User: An arginine in one of the target's loops meets a histidine, an asparagine, an aspartate and a tyrosine of the binder. The target is a bacterial DUF5615 domain-containing protein, and the binder is an 87-residue helical minibinder.

Target sequence: MKILIDMNLSPDWVKVFEKYDIEAVHWCNIGSPCEKDTVIMEWARDNKYIVFTHDLDFGSLLAATGMETPSVIQVRTQNILPTSIENLVIFALRQFASELDSGALVTVDKAQSRVRILPIRRD

Starting binder: EEEEEDDDDDLWYRFSDEEFAPIFAELFSAVATYRRERRRGSEDAREAFRAFIKAIREAHDRLAEKYDNDDAYDFILDFIAEVIRRQ

The two are predicted to dock like this:
């Protein structure tokens, strides 16, 4: 499992994921901070990364394009600091590891996490 | 997990609700425009994507006034999927 951390999330997440033996990189070390979401998504697909984000953009892009990969894990909580939501995120990654490996959108919130299998279509 | 089969008609009805119909009409237009410009490989696809994301955020904010935030997002994803299915 390899995690690509979006520009809108702290680079501190890299050390959090490393603590759990999860490979992670932050986009700031890969490409332009102003890069288009479509380019970021294509890079993640081509390099087999799961996109970790707080924003609606990547899930919306998956819905609009019908892409089967990359998988996206999207936090929906108001507090996105690692110290506040670390356990919630790790639990969701473990709970949906199989789906994330095959192509899924996982949304993470305090009450529950949800999963949609890619490509996104009306159920 | 809840049963999904009852939600098909409810989701469609919600898209047609007078309170939300204008915002979903804007979202429909934004999705259609983005998909067209993307298929064409147009330089306008970037602006169309920005408009699409703006329409999603506006629809989400309006739905979240009445519905749970995660339900609101799921309604939007279902709407986008329905628009695509009808194309």
């Amino acid at each position: 499992m390899k995690i690509l951390i979006d520009m809108n999330l702290s680079p501190d997440w890299v050390k959090v994921f490393e603590k759990y033996d999860i490979e992670a990189v932050h986009w700031c070390n890969i490409g332009s901070p102003c890069e288009k979401d479509t380019v970021i998504m294509e890079w993640a697909r081509d390099n087999k990364y799961i996109v970790f984000t707080h924003d609606l953009d990547f899930g919306s892009l998956l819905a609009a394009t019908g892409m089967e990969t990359p998988s996206v894990i999207q936090v929906r909580t108001q507090n996105i600091l690692p110290t506040s939501i670390e356990n919630l995120v790790i639990f969701a990654l473990r709970q949906f590891a199989s789906e994330l490996d095959s192509g899924a959108l996982v949304t993470v919130d305090k009450a529950q996490s949800r999963v949609r299998i890619l490509p996104i279509r009306r159920d | 997990e809840e049963e999904e089969e009852d939600d098909d008609d409810d989701l469609w009805y919600r898209f047609s609700d007078e309170e939300f119909a204008p915002i979903f009409a804007e979202l429909f237009s934004a999705v259609a425009t983005y998909r067209r410009e993307r298929r064409r490989g147009s330089e306008d696809a970037r602006e169309a994507f920005r408009a699409f994301i703006k329409a999603i955020r506006e629809a989400h904010d309006r739905l979240a006034e009445k519905y749970d935030n995660d339900d609101a997002y799921d309604f939007i994803l279902d709407f986008i999927a329905e628009v695509i299915r009808r194309q």

What surrounds that arginine?

Advisor: It is the target's Arg76. The binder's fourth helix runs past it toward the target's Arg114, Arg116 and Arg122, while the second and third helices cover a target helix bearing Ser60, Leu61 and Ala64. All structures and binding verdicts here are computed predictions, not measurements.

User: Each round makes swaps in the reference, the best binder so far. First is Y73S/E82Y, in the fourth helix. Tyr73 lies against the target's Leu56, Gln74, Arg76 and Thr107, hydrogen bonding to Gln74, and Glu82 touches the target's Arg122. How does binding change?

Advisor: Predicted binding erodes sharply. The complex has no reliable pose, so new contacts can't be read. Serine is probably too small to replace the ring, though either swap could be responsible.

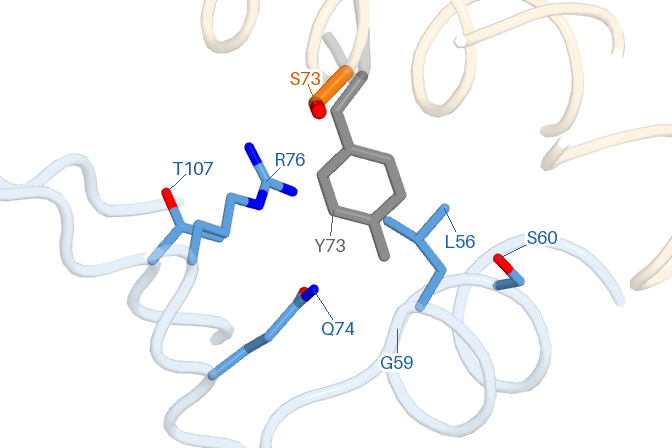
Y73S near the target's Leu56, Gln74 and Arg76, with the old side chain gray, the new one orange and target residues blue. Each close-up shows one of several predicted models, with close polar atoms joined by dashes; the discussion ignores those that don't recur across predictions.

User: I53L/Y73E changes the same tyrosine, plus third-helix Ile53, which touches the target's Asp57. Keep or toss?

Advisor: Toss; predicted binding worsens. Again the placement is too uncertain to show contacts. Losing Tyr73 is the common thread so far.

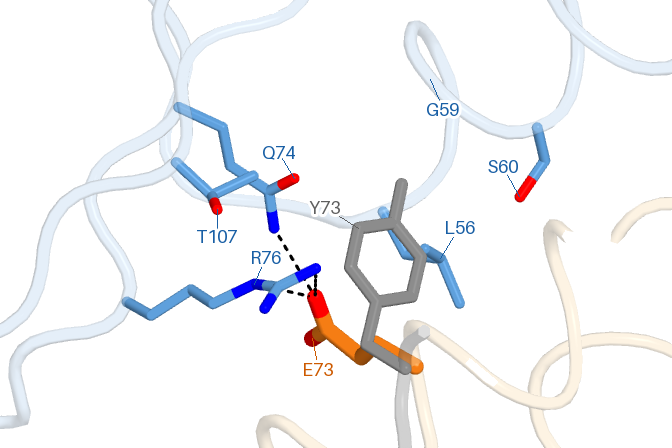
Y73E beside the target's Leu56, Gln74 and Arg76.

User: Would R46M/Y73R make the binder better? Besides Tyr73, it replaces third-helix Arg46, which sits against the target's like-charged Lys36.

Advisor: Probably not; it looks far worse, and no dependable pose emerges. Arginine is long but presumably a poor substitute for an aromatic ring, especially beside the target's positive Arg76. The methionine's effect can't be separated.

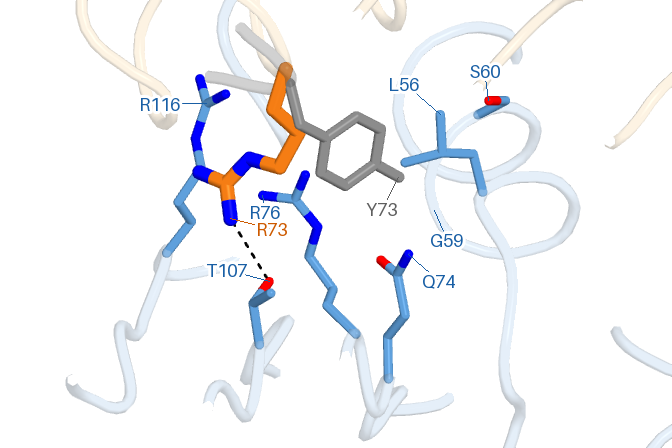
Y73R among the target's Leu56, Arg76 and Arg116.

User: How would you characterise W12D/D74Y? First-helix Trp12 has no lasting target contact, while fourth-helix Asp74 forms salt bridges with the target's Arg114 and Arg116.

Advisor: The modelled bound state is destabilised. Asp12 stays off the target. Tyr74 rests against both arginines and hydrogen bonds to the target's Thr107, but cannot pair with their charges. That may be the cost, although removing tryptophan could also disturb the binder's fold.

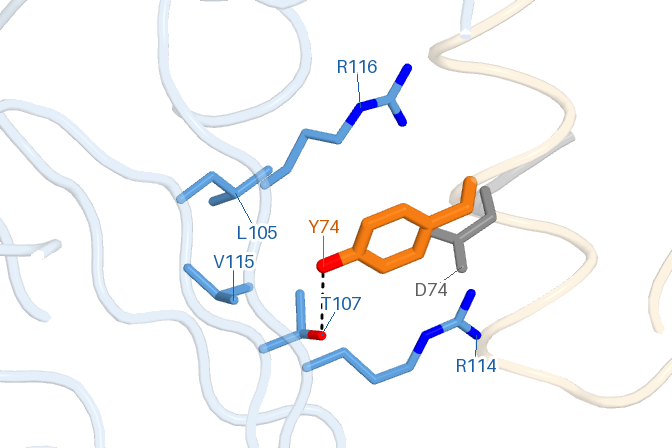
D74Y with the target's Thr107, Arg114 and Arg116.

User: Asp78, a turn further along, also pairs with the target's Arg116. So if I introduce D78I, does binding go down?

Advisor: No, it is predicted to hold about steady, and the reference stays. Ile78 lies against the target's Arg116 and Arg122. Contact with their hydrocarbon stems may offset the lost salt bridge.

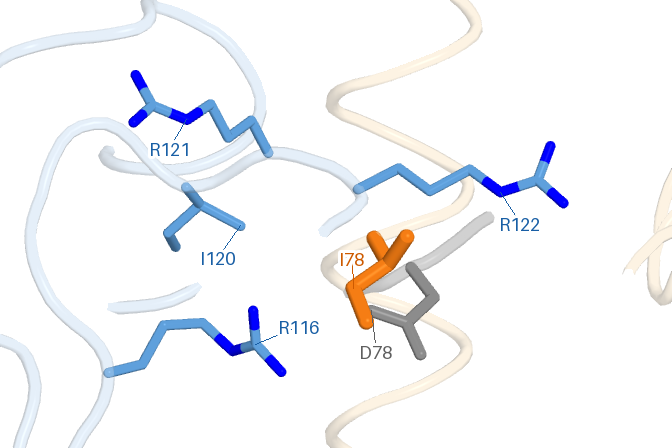
D78I near the target's Arg116 and Arg122.

User: Explain what D70E/E82R does. Fourth-helix Asp70 pairs with the target's Arg76 but also lies near its negative Asp109. Glu82 touches the target's Arg122.

Advisor: It erodes predicted binding. Glu70 retains the salt bridge and adds a hydrogen bond to the target's Thr107, still close to Asp109. Arg82 puts positive charge beside Arg122. That repulsion is a plausible cause, as is crowding by the longer glutamate.

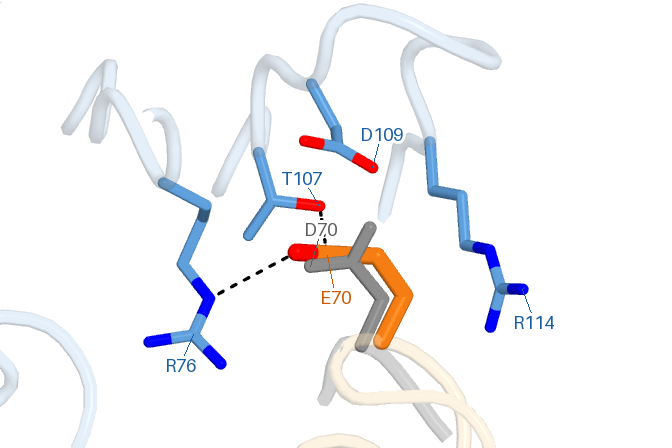
D70E between the target's Arg76, Thr107 and Asp109.

User: Third-helix Ile56 rests on the target's Ser60. I56V: keep or toss?

Advisor: Keep; predicted binding improves greatly, making this the new reference. Val56 touches the target's Leu56, the binder's Ile80 reaches Ser60, and Asp74 gains a backbone hydrogen bond with the target's Arg116. Trimming one methyl group may let the helices seat better, though the contacts hardly explain so large a gain.

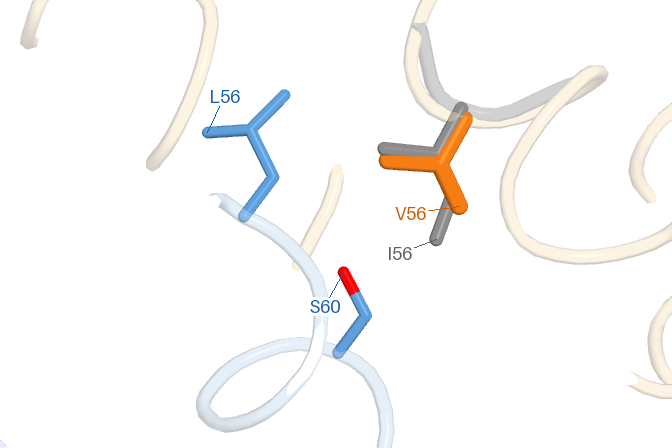
I56V beside the target's Leu56 and Ser60.

User: Would I80M/R85P help? Late in the fourth helix, Ile80 covers the target's Ser60, Ala63 and Ala64, and Arg85 sits near the target's like-charged Arg122.

Advisor: Probably not; it looks much worse. Met80 no longer reaches Ala64, and Pro85 only grazes the target's Arg121. Proline could distort the helix end, and flexible methionine may fit less snugly than isoleucine.

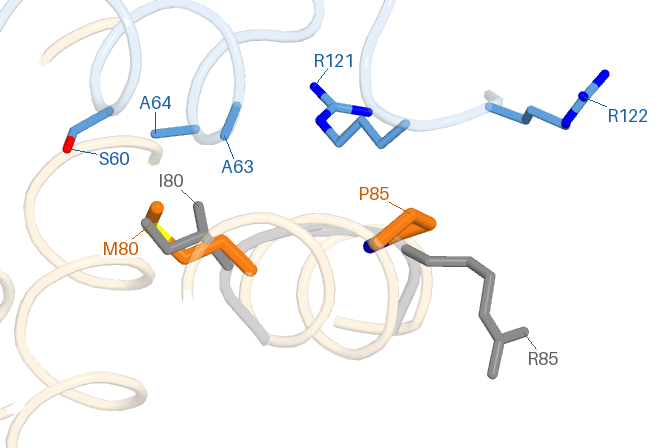
I80M/R85P with the target's Ser60, Ala63, Ala64, Arg121 and Arg122.

User: What is the impact of R38L/A81D on the bound state? Second-helix Arg38 leans on the target's Thr65, and fourth-helix Ala81 on its Ile120 and Arg121.

Advisor: It is destabilised in the prediction. Leu38 scarcely reaches Thr65, and Asp81 touches Arg121 without a salt bridge while losing Ile120. The binder's Tyr73 also loses its hold on the target's Gln74. Aspartate may be too large or polar for this spot, but the pair shares the result.

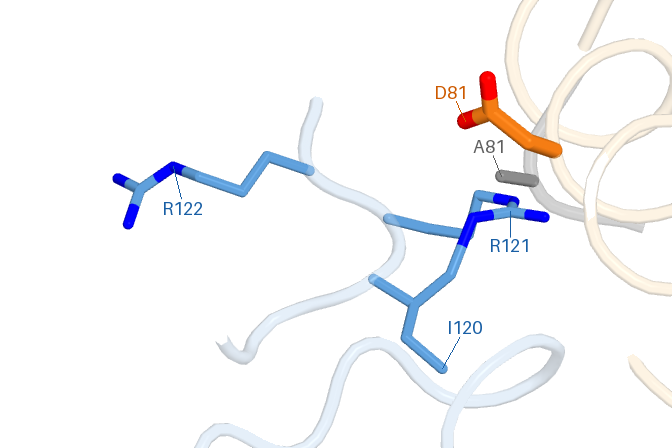
A81D next to the target's Ile120, Arg121 and Arg122.

User: Second-helix Tyr34 covers the target's Leu61 and Ala64, and Arg46 still faces the target's Lys36. If I introduce Y34F/R46D, does binding go down?

Advisor: No, the prediction goes up, and both swaps join the reference. Phe34 keeps those contacts and adds the target's Thr65, while Asp46 forms a salt bridge with Lys36. Shedding a hydroxyl on a largely nonpolar patch and turning repulsion into attraction both make sense, though neither is tested alone.

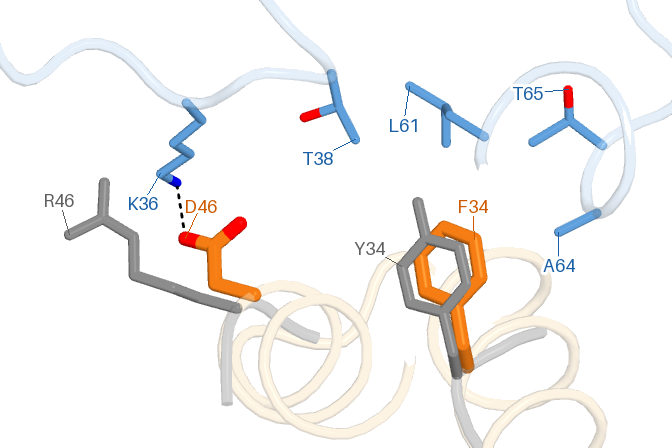
Y34F/R46D with the target's Lys36, Leu61, Ala64 and Thr65.

User: How does D70W/D71E change binding? These fourth-helix aspartates pair with the target's Arg76 and Arg114, respectively.

Advisor: It erodes predicted binding severely. Trp70 spreads across the target's Thr107, Val108, Asp109 and Arg114, hydrogen bonding to Asp109, while Glu71 makes no stable contact. Both salt bridges vanish, as does the one between the binder's Asp68 and Arg114. Added bulk apparently cannot replace that charge network.

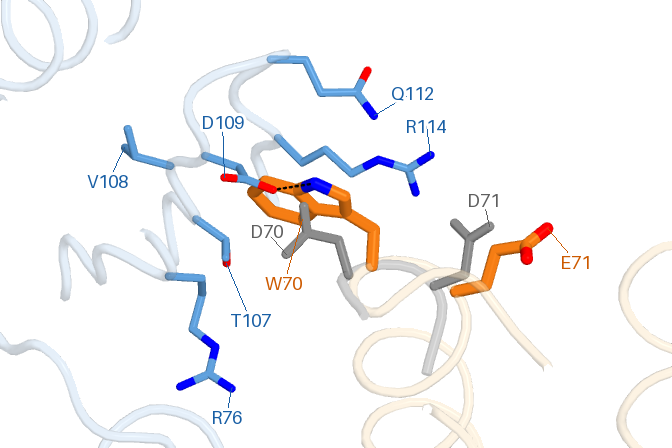
D70W among the target's Arg76, Thr107, Asp109 and Arg114.

User: D7E/R35G: keep or toss? First-helix Asp7 brushes the target's Arg122, and second-helix Arg35 hydrogen bonds to the backbone of the target's Ala64.

Advisor: Either; predicted binding is essentially unaffected, so the reference stands. Neither new residue holds on to the target, suggesting that Arg35's hydrogen bond is dispensable.

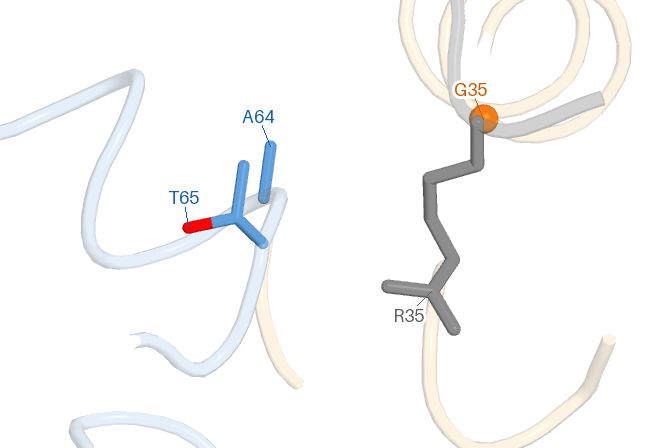
R35G near the target's Ala64 and Thr65.

User: Would Y73E alone improve this reference? Tyr73 keeps its original contacts and now also hydrogen bonds to the backbone of the target's Leu56 and Ser60.

Advisor: Probably not; it looks far worse. Glu73 forms a salt bridge with the target's Arg76 and still bonds to Gln74, but loses the backbone bonds and the Thr107 contact. This isolates the tyrosine's importance: its ring and hydroxyl seem to provide a fit that serine, arginine and glutamate cannot.

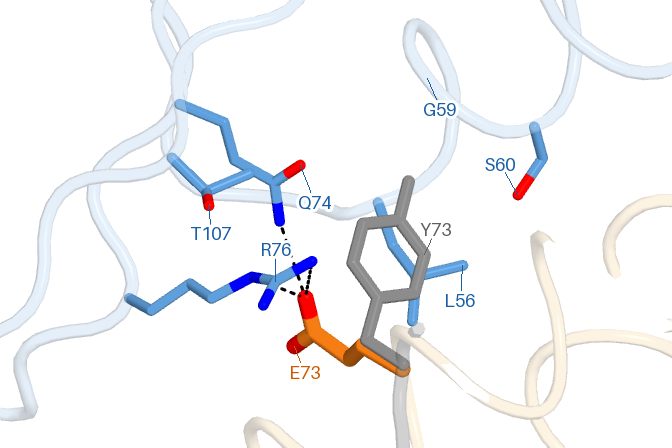
Y73E with the target's Leu56, Ser60, Gln74 and Arg76.

User: How would you characterise R38M, where the binder's Arg38 meets the target's Thr65?

Advisor: The computed bound state is about unaltered, and the swap isn't carried forward. Met38 touches Thr65 too, so reach probably matters more here than charge.

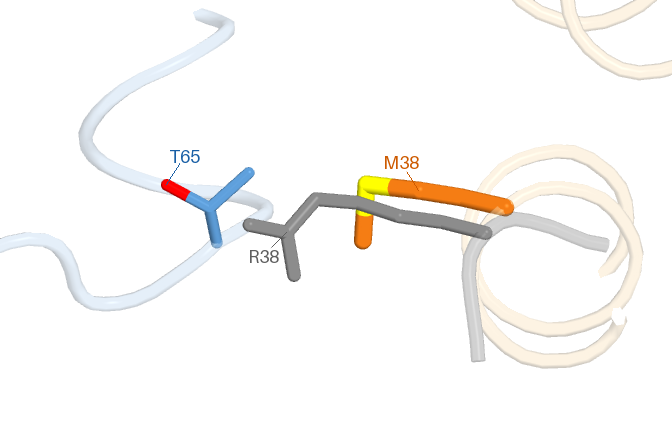
R38M beside the target's Thr65.

User: R35L/D70F replaces Arg35, bonded to the target's Ala64 backbone, and Asp70, paired with its Arg76. Does binding go down?

Advisor: Yes, it is predicted to drop. Leu35 rests on Ala64. Phe70 touches a broad target patch, including Arg76, Thr107, Asp109 and Arg114, but the salt bridge goes, and Tyr73 loses its hydrogen bond to the target's Gln74. Position 35 tolerates glycine, so suspicion falls on position 70, where every larger residue so far belongs to a losing pair.

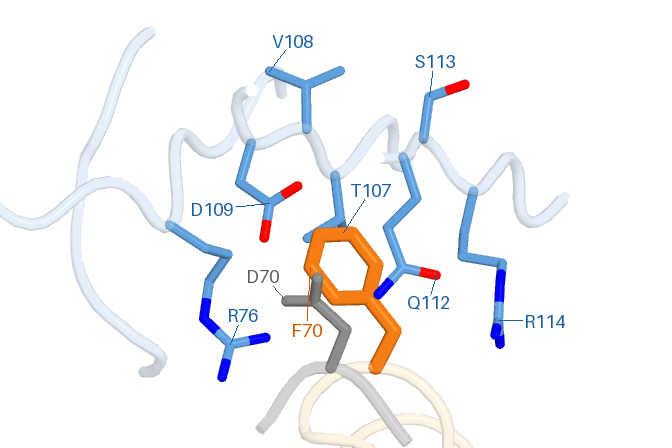
D70F against the target's Arg76, Thr107, Asp109 and Arg114.

User: Explain the effect of F49L/D68T. Third-helix Phe49 touches the target's Asp37 and Leu61, and loop residue Asp68 pairs with the target's Arg114.

Advisor: It leaves predicted binding roughly as is, so neither swap is adopted. Leu49 contacts the target's Lys36, Thr38 and Leu61, while Thr68 hardly reaches Arg114. Both swaps could be neutral, or better packing could cancel a lost salt bridge.

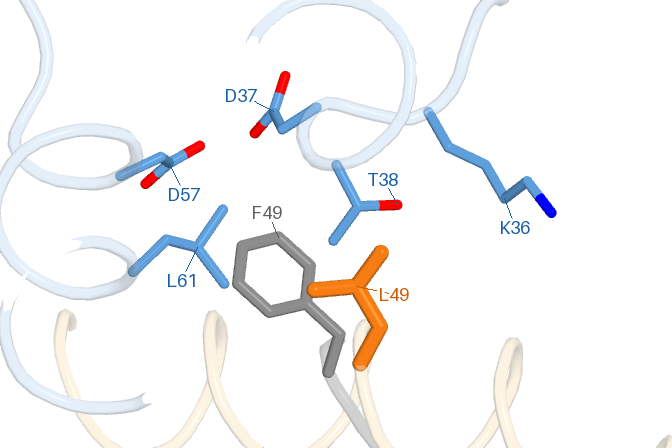
F49L among the target's Lys36, Asp37, Thr38 and Leu61.

User: R57P/I80L: keep or toss? Third-helix Arg57 pairs with the target's Asp57, and Ile80 rests on the target's Ala63 and Ala64.

Advisor: Toss; predicted binding worsens greatly. Pro57 gives up the salt bridge and just skims the target's Leu56. Leu80 touches Ser60 and Ala63 but loses Ala64. A proline within a helix is the likelier culprit, so this says little about leucine.

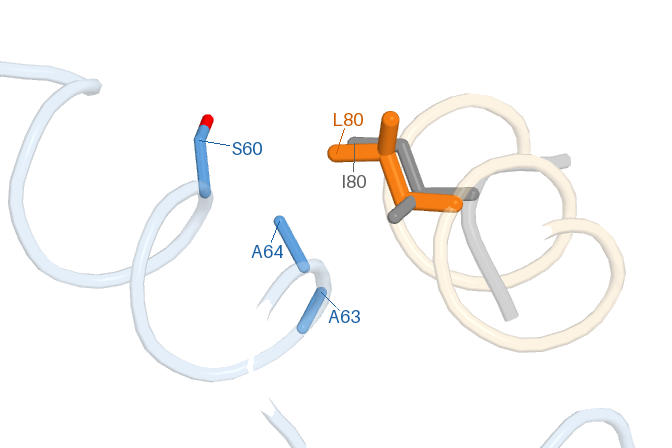
I80L with the target's Ser60, Ala63 and Ala64.

User: Would F34H/A81R make the binder better? Phe34 covers the target's Leu61, Ala64 and Thr65, and Ala81 meets its Ile120, Arg121 and Arg122.

Advisor: Probably not; it looks much worse. His34 makes only glancing contact with Leu61 and Ala64. Arg81 hydrogen bonds to the backbone of the target's Ala63, but brings bulk and positive charge next to Arg121. Lost nonpolar packing and crowding could both contribute.

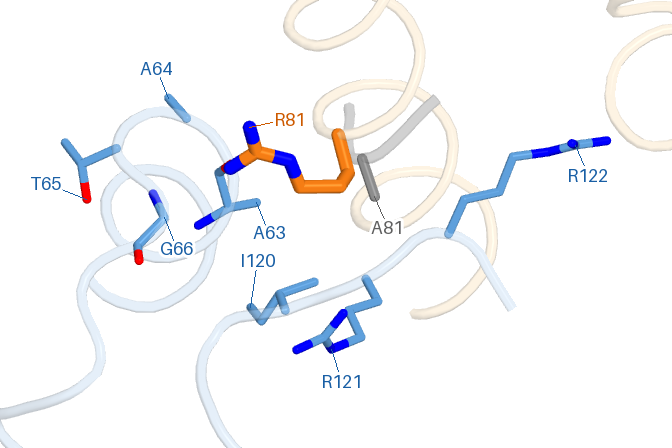
A81R near the target's Ala63, Ile120 and Arg121.

User: How does F49L/I84V affect the bound state? Phe49 touches the target's Asp37 and Leu61, and fourth-helix Ile84 touches its Ala64.

Advisor: The modelled bound state is stabilised, and this becomes the reference. Leu49 again meets Lys36, Thr38 and Leu61, and Val84 keeps Ala64. The binder's Phe34 gains the target's Thr38, and Phe52 gains Leu61. Smaller side chains may let these neighbouring rings settle closer, but neither swap earns the credit alone.

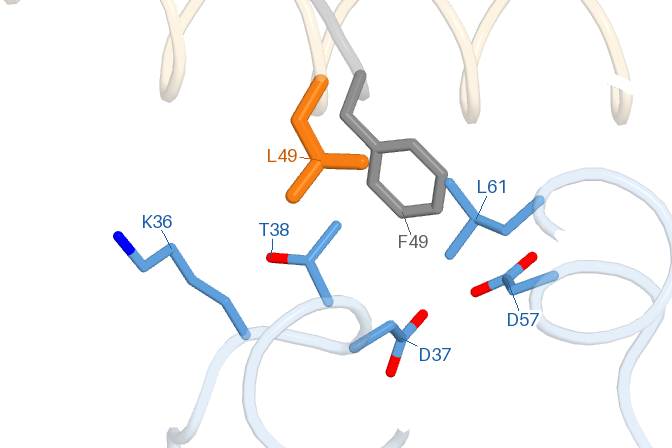
F49L beside the target's Lys36, Thr38 and Leu61.

User: Which design is best overall?

Advisor: That last reference, carrying Y34F/R46D/F49L/I56V/I84V. It is predicted to bind far better than the start, with a confidently modelled interface.

Final binder: EEEEEDDDDDLWYRFSDEEFAPIFAELFSAVATFRRERRRGSEDADEALRAFIKAVREAHDRLAEKYDNDDAYDFILDFIAEVVRRQ

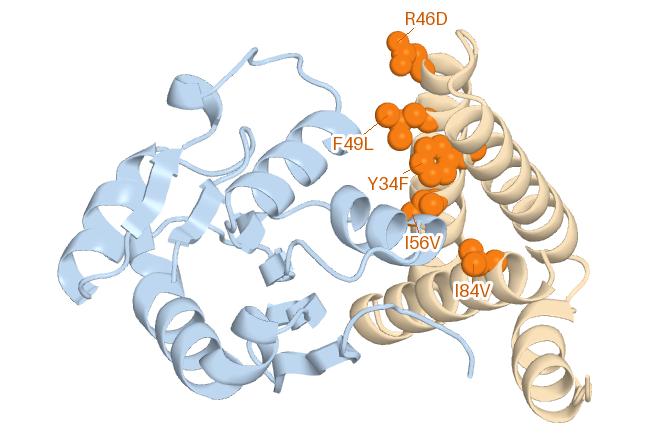
The final complex, with the target pale blue, the binder pale orange and the side chains that differ from the start as orange spheres.

User: What does this target want from a binder?

Advisor: The predictions favor a tyrosine at binder position 73, against the target's Leu56, Gln74 and Thr107. Around it, they favor aspartates at 70, 71 and 74 facing the target's Arg76 and Arg114, with Asp74 also reaching Arg116, though that evidence comes from paired swaps.

Over the target's Ser60 to Thr65, they favor close nonpolar packing: phenylalanine at binder position 34, leucine at 49, isoleucine at 80, and valine at 84 and especially 56. The best design also pairs Asp46 with the target's Lys36 and Arg57 with the target's Asp57. Binder positions 35, 38 and 78 appear more forgiving.

The predictions argue most directly against replacing Tyr73. Less conclusively, they disfavor larger residues at 70 or 81, histidine at 34, prolines in the contacting helices, and added positive charge near the target's arginines.